# Fitting a minibinder to a ParE-like toxin domain

How can a small protein cover a surface that mixes oily side chains, charged groups and the exposed backbone of a β-strand? Burying the oily parts is favorable, but polar groups taken out of water need new partners. This is the problem posed by the target, a bacterial ParE-like toxin domain-containing protein.

Target sequence: MPLKIRLATRKAYRLWSNNPFHPSLHFKCINSDEDIWSVRITRNYRAIGILQEDIVTWFWIGSHDKYEQFFG

Starting binder sequence: EKREVLEKLKRAVNEAFDEAIKKNPEKAEVFERQREIILRIIERIIELVEDLSDLDYFLIVIRIGGNEFYPLLQ

Structure prediction before any mutation:
């Protein structure tokens, strides 16, 4: 994963931790059956996690194209 | 190659959730559900990938909050 994207991911994680509904994050449920949520890291990168009760598990980061392929 | 990557990822997921359950056994039901979902997603993604380098982006970051700002699931 490129250094630029690693830095952007850390920034997005800090922003999400302070306010998960910050408009630049686009934090949203994309699959309610599996409780899958996404955030925007950059224009071209997304992070994917599961939110259940008070537990969030982030398990994937990838390009927008791979996000559409795997989760779209 | 795909089988080896799959087994490595499943092992990492299971180790992460085993540790999470040990530290917070009262959350075990949620952790087991998340583990099952993530393992199923990993299997699905590995079937779809054409290039094994696309699998470098899996991670596990678990956060147990005191964060009450997720009202849609509470």
């Amino acid at each position: 994963m490129p250094l630029k994207i690693r830095l952007a991911t850390r920034k997005a994680y800090r922003l999400w931790s302070n306010n998960p509904f910050h408009p630049s994050l686009h934090f949203k449920c994309i699959n309610s059956d599996e409780d899958i949520w996404s955030v925007r890291i950059t224009r071209n990168y997304r992070a994917i996690g599961i939110l259940q009760e008070d537990i969030v598990t982030w398990f994937w980061i990838g390009s927008h194209d791979k996000y559409e392929q795997f989760f779209g | 190659e795909k089988r080896e990557v799959l087994e490595k990822l499943k092992r990492a997921v299971n180790e992460a959730f085993d540790e999470a359950i040990k530290k917070n056994p009262e959350k075990a039901e949620v952790f087991e559900r998340q583990r099952e979902i993530i393992l199923r997603i990993i299997e699905r993604i590995i079937e779809l990938v054409e290039d094994l380098s696309d699998l470098d982006y899996f991670l596990i970051v678990i956060r147990i909050g005191g964060n009450e700002f997720y009202p849609l699931l509470q």

The 74-residue binder lays its second helix across the site and pairs a short strand with the target's. Each candidate is made from, and compared with, the working design, the best so far. All structures and effects here are predictions, and real binding may differ.

## The second helix and the strand beside it

What does changing the binder's glutamate 29 to serine do? The prediction is about the same, and the working design stays. Neither side chain makes steady contact with the target from this spot on the second helix, which probably explains the indifference.

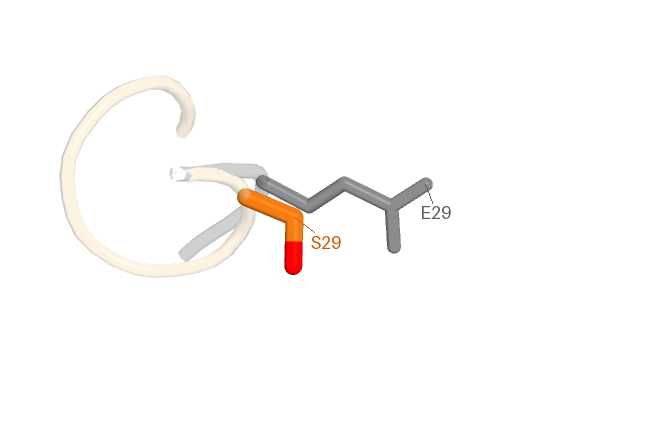
Glutamate 29 to serine, with the old side chain gray and the new one orange; target residues, blue in other close-ups, are too distant to appear. Here and below, any dashes link polar atoms that lie close in one sampled model; the description keeps to bonds found in a majority of the models.

How does arginine 33 to asparagine, a turn along the helix, fare? It comes out level and is not kept. Arginine rests against target Gln52, whereas asparagine hydrogen-bonds to it, apparently an even trade.

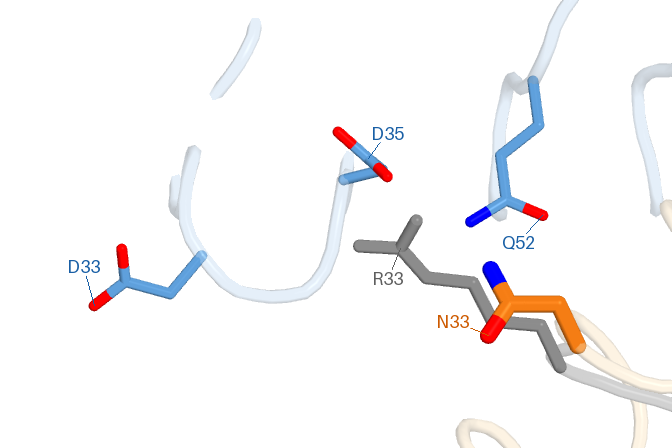
Arginine 33 to asparagine, near target Asp33, Asp35 and Gln52.

And arginine 33 to lysine? The calculation again has no preference, so arginine stays. Lysine keeps the positive charge but only grazes target Gln52, suggesting that this contact contributes little.

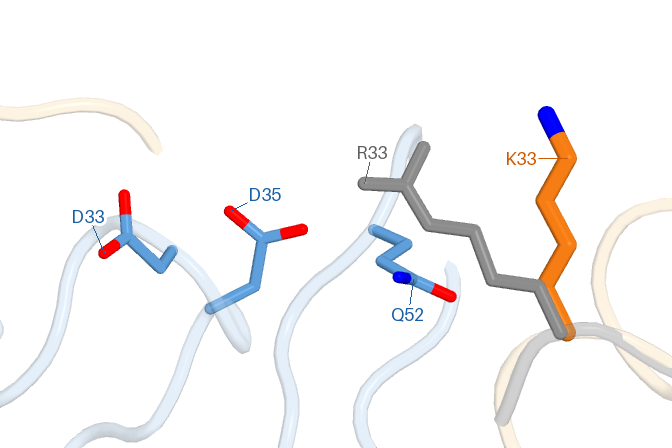
Arginine 33 to lysine, near target Asp33, Asp35 and Gln52.

What if isoleucine 45 to valine, leucine 59 to tyrosine and arginine 63 to tyrosine come together? The predicted effect is neutral, and none is retained. Valine still covers target Phe70 and Phe71. Binder Tyr59 keeps its backbone pairing but lies against target Met1 instead of Phe59, Trp60 and Ile61. On the strand, position 63 exchanges a hydrogen bond to target Ser17 for aromatic contact with Tyr13, Trp16 and Trp58. Gains and losses may cancel.

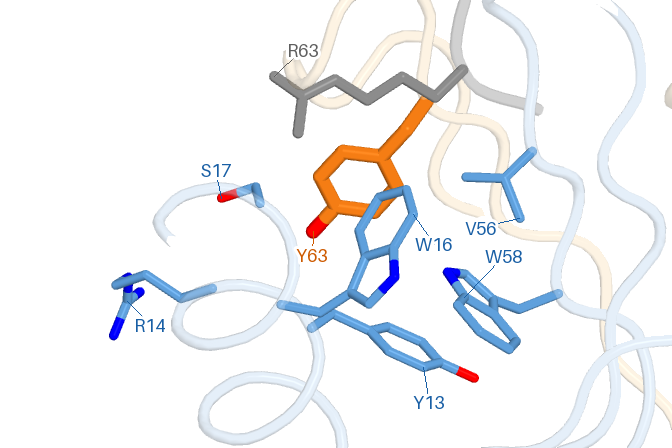
Arginine 63 to tyrosine, among target Tyr13, Trp16, Ser17 and Trp58.

## Around target Ile50 and Ile55

What follows from isoleucine 41 to lysine in the second helix? This candidate is expected to be a much weaker binder and is dropped. Isoleucine sits against target Ile36, Phe59 and Phe71. Lysine instead touches target Ile50 and forms salt bridges with Glu34 and Asp35, while the binder shifts and its Lys27 loses hold of target Asp54 and Ile55. The new charge pairs seem a poor replacement for hydrophobic burial.

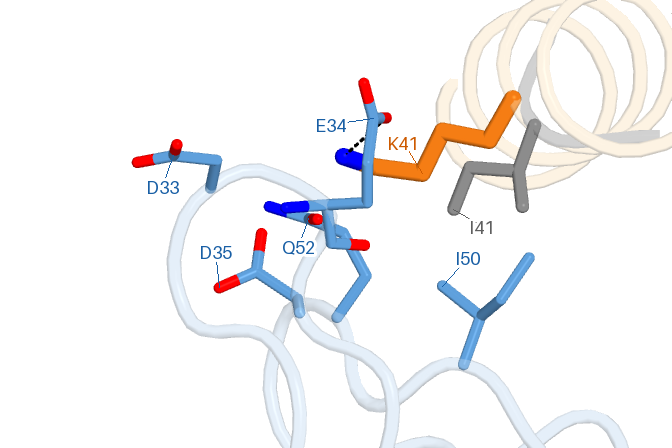
Isoleucine 41 to lysine, with the old binder laid onto the new pose, near target Glu34, Asp35 and Ile50.

What about valine 30 to phenylalanine, glutamine 34 to leucine and isoleucine 60 to serine? The set comes out behind in the prediction and is discarded. Binder Phe30 adds a backbone hydrogen bond with target Gln52, but leucine cannot make glutamine's hydrogen bonds to target Thr57 and the Ile55 backbone. Serine gives up isoleucine's contact with that threonine, and the binder shifts. Any of these substitutions could be responsible.

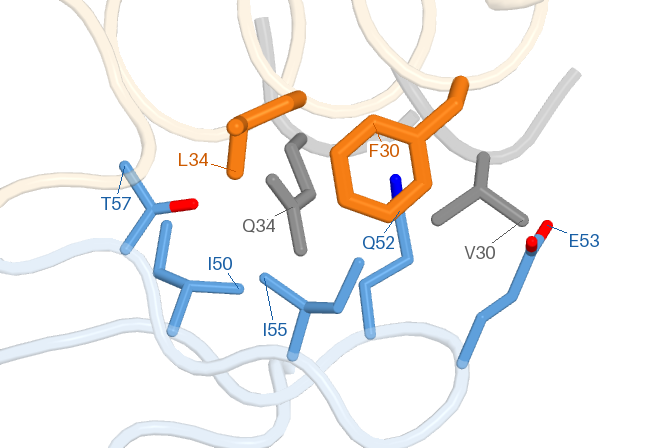
Valine 30 to phenylalanine and glutamine 34 to leucine, beside target Ile50, Gln52, Ile55 and Thr57.

How do leucine 48 to serine, arginine 63 to lysine and isoleucine 64 to tyrosine fare? They are favored by the calculation and enter the working design. Binder Tyr64 settles against target Ile55, which isoleucine hardly reaches. Lys63 of the binder lies against target Trp16 instead of bonding to Ser17, while serine largely releases target Phe70. Binder Gly65 also loses its backbone bond to target Asp54. The new packing may outweigh the losses, though no single substitution can be credited.

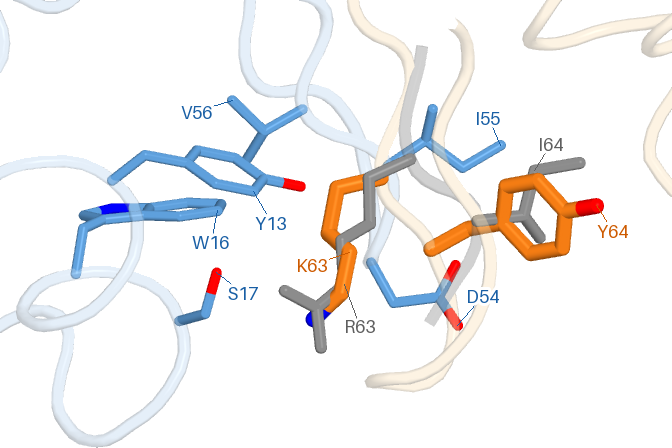
Arginine 63 to lysine and isoleucine 64 to tyrosine, beside target Trp16, Ser17, Asp54 and Ile55.

What does phenylalanine 31 to leucine do? The prediction hardly moves, and phenylalanine stays. Both side chains reach from the second helix to target Ile55, so this hydrophobic contact appears not to require a ring.

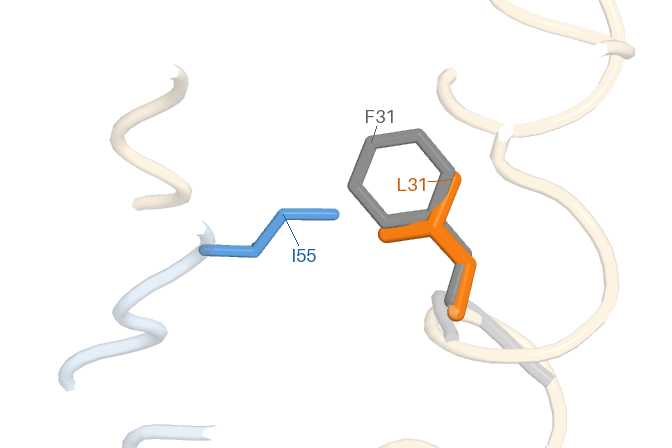
Phenylalanine 31 to leucine, next to target Ile55.

## Either side of the paired strands

What happens with phenylalanine 69 to leucine, in the binder's tail? The candidate ties with the working design in the calculation and is set aside. Although phenylalanine touches target Pro20 in the starting complex, neither residue has a steady partner now, so there is probably little to lose.

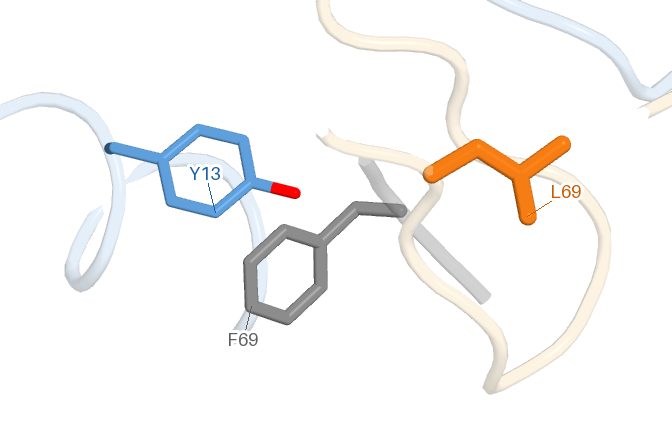
Phenylalanine 69 to leucine, with target Tyr13.

What comes of arginine 44 to methionine, isoleucine 45 to arginine and lysine 63 to isoleucine? The predicted effect is negative, so the working design stands. Methionine cannot keep the salt bridge to target Glu34. Binder Arg45 brings a charge against target Phe70 and loses Phe71, while binder Ile63 trades target Trp16 for Tyr13 and Val56. Charge on a hydrophobic patch is one plausible cost, but the effects cannot be separated.

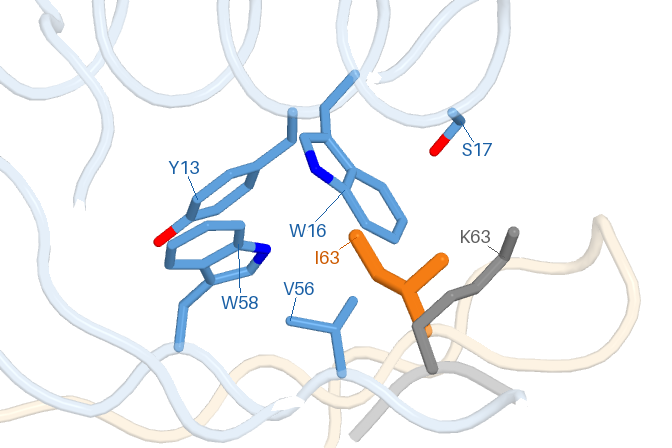
Lysine 63 to isoleucine, among target Tyr13, Trp16 and Val56.

And lysine 27 to asparagine, arginine 33 to tyrosine and lysine 63 to leucine? This combination is disfavored by the calculation and is not adopted. Binder positions 27 and 33 lose their current salt bridges to target Asp54 and Glu53, respectively. Tyrosine hydrogen-bonds to target Asp35, and leucine nestles among target Tyr13, Trp16, Val56 and Trp58. The added contact may not repay the loss of positive charge beside an acidic loop.

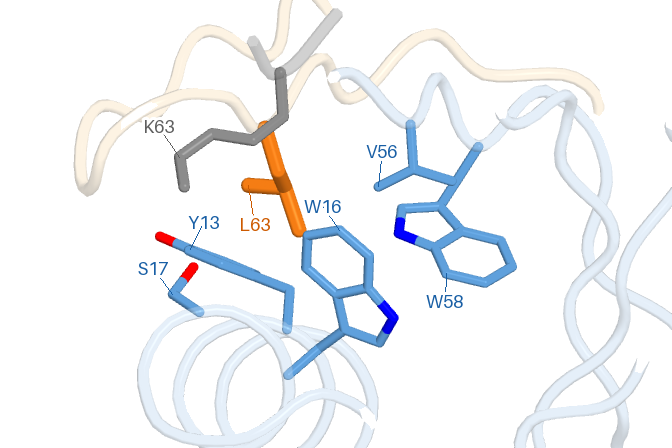
Lysine 63 to leucine, among target Tyr13, Trp16, Val56 and Trp58.

What does glutamine 34 to tyrosine do alone? It comes out far behind in the prediction, and glutamine stays. The ring spreads over target Ile50, Leu51, Gln52 and Ile55 and bonds to the backbone there, but the hydrogen bond to target Thr57 disappears. Binder Val30 also loses target Gln52 and Glu53. Since leucine here forfeits the same bond, glutamine's slim shape and polar amide probably both matter.

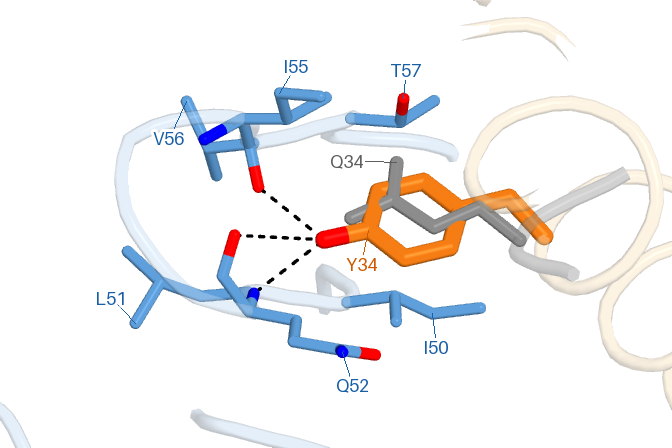
Glutamine 34 to tyrosine, beside target Ile50, Gln52, Ile55 and Thr57.

How about arginine 40 to alanine, serine 48 to threonine and valine 61 to alanine? A weaker binder is expected, and none is carried forward. Binder position 40 loses its salt bridge to target Glu34, and position 61 loses target Tyr13 while staying paired with Trp58. Threonine merely brushes target Gln69 and Phe70. Either alanine could explain the decline by being too short.

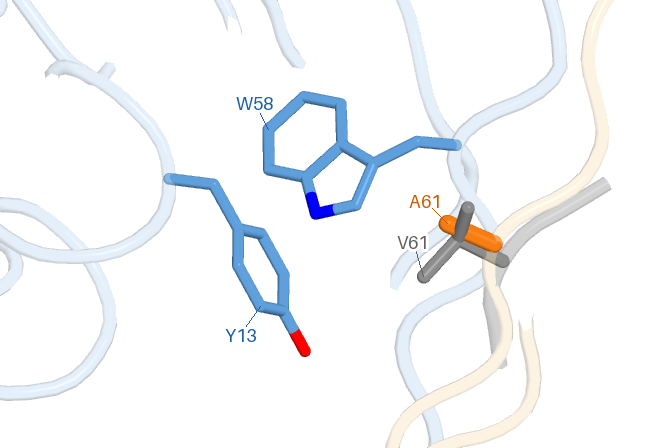
Valine 61 to alanine, near target Tyr13 and Trp58.

## The loop before the strand, and the first helix

What is the effect of aspartate 56 to proline? It comes out ahead in the prediction and joins the working design. This loop position gives up hydrogen bonds to target Ser63 and contact with Gly62 and Lys66, and now rests against target Phe70 as well as Trp60. Proline's nonpolar ring suits aromatic neighbors and may also stiffen the loop. Binder Arg44 loses its salt bridge to target Glu34, so that pairing seems dispensable.

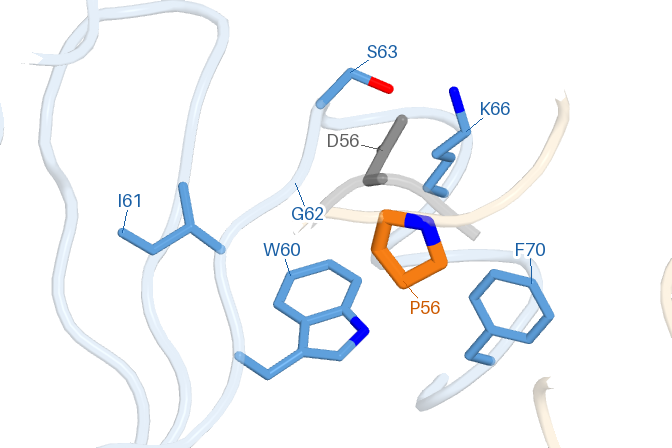
Aspartate 56 to proline, near target Trp60, Ser63, Lys66 and Phe70.

Next door, what does tyrosine 57 to valine do? The calculation disfavors it, so tyrosine remains. Valine preserves the backbone bond to target Ile61 and contact with Met1 and Ile61, but misses target Pro2. The larger ring probably covers the target's amino terminus better.

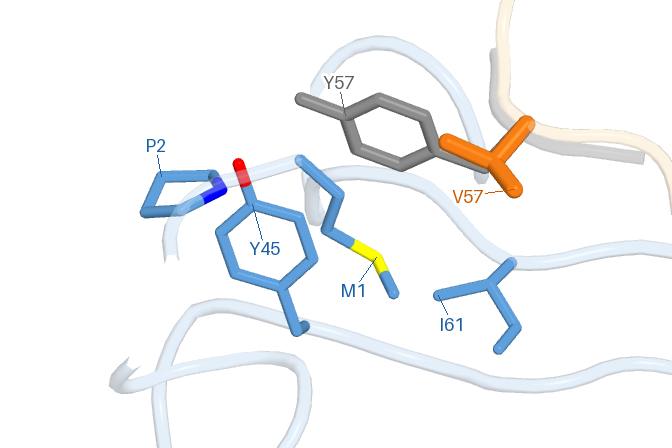
Tyrosine 57 to valine, beside target Met1, Pro2 and Ile61.

What about lysine 22 to alanine, in the first helix? The computed result is essentially unchanged, and lysine stays. Neither residue steadily engages the target, consistent with a position outside the interface.

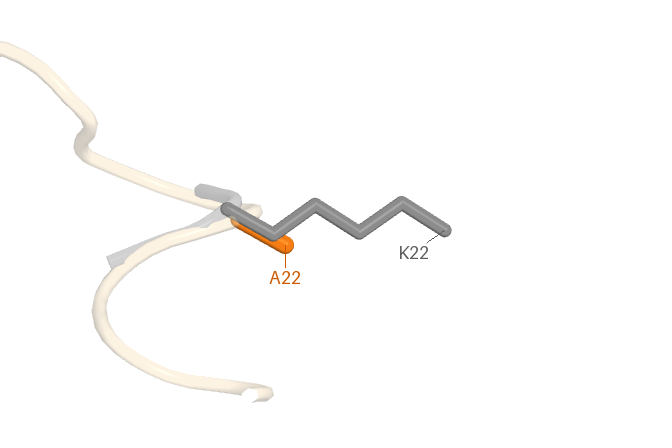
Lysine 22 to alanine, with no target residue near enough to draw.

## The interface as a whole

The best design carries leucine 48 to serine, aspartate 56 to proline, arginine 63 to lysine and isoleucine 64 to tyrosine. It comes out far ahead of the start in the prediction, with a confidently modelled interface.

Its sequence: EKREVLEKLKRAVNEAFDEAIKKNPEKAEVFERQREIILRIIERIIESVEDLSDLPYFLIVIKYGGNEFYPLLQ

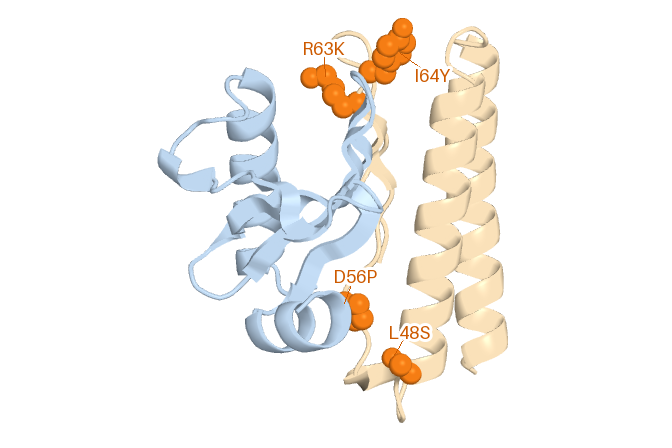
The final complex, with the target pale blue, the binder pale orange and side chains that differ from the start as orange spheres.

What does this target want from a binder? The predictions favor backbone pairing from binder positions 57, 59, 61 and 63 to the target's strand, alongside a helix whose Ile38, Ile41 and Ile45 cover hydrophobic surface. The clearest preferences are a nonpolar side chain at 41, glutamine at 34 for its hydrogen bonds, proline at 56 against aromatic rings, and tyrosine over valine at 57.

Less certainly, because the evidence comes from combined substitutions, they favor binder Lys63 against target Trp16, binder Tyr64 against target Ile55, and positive charges at 27 and 40 facing the target's acids. Binder positions 22, 29, 31, 33 and 69 tolerate the single substitutions tried. The calculations argue most strongly against a charge at 41 or a bulky ring at 34, even though each makes new contacts.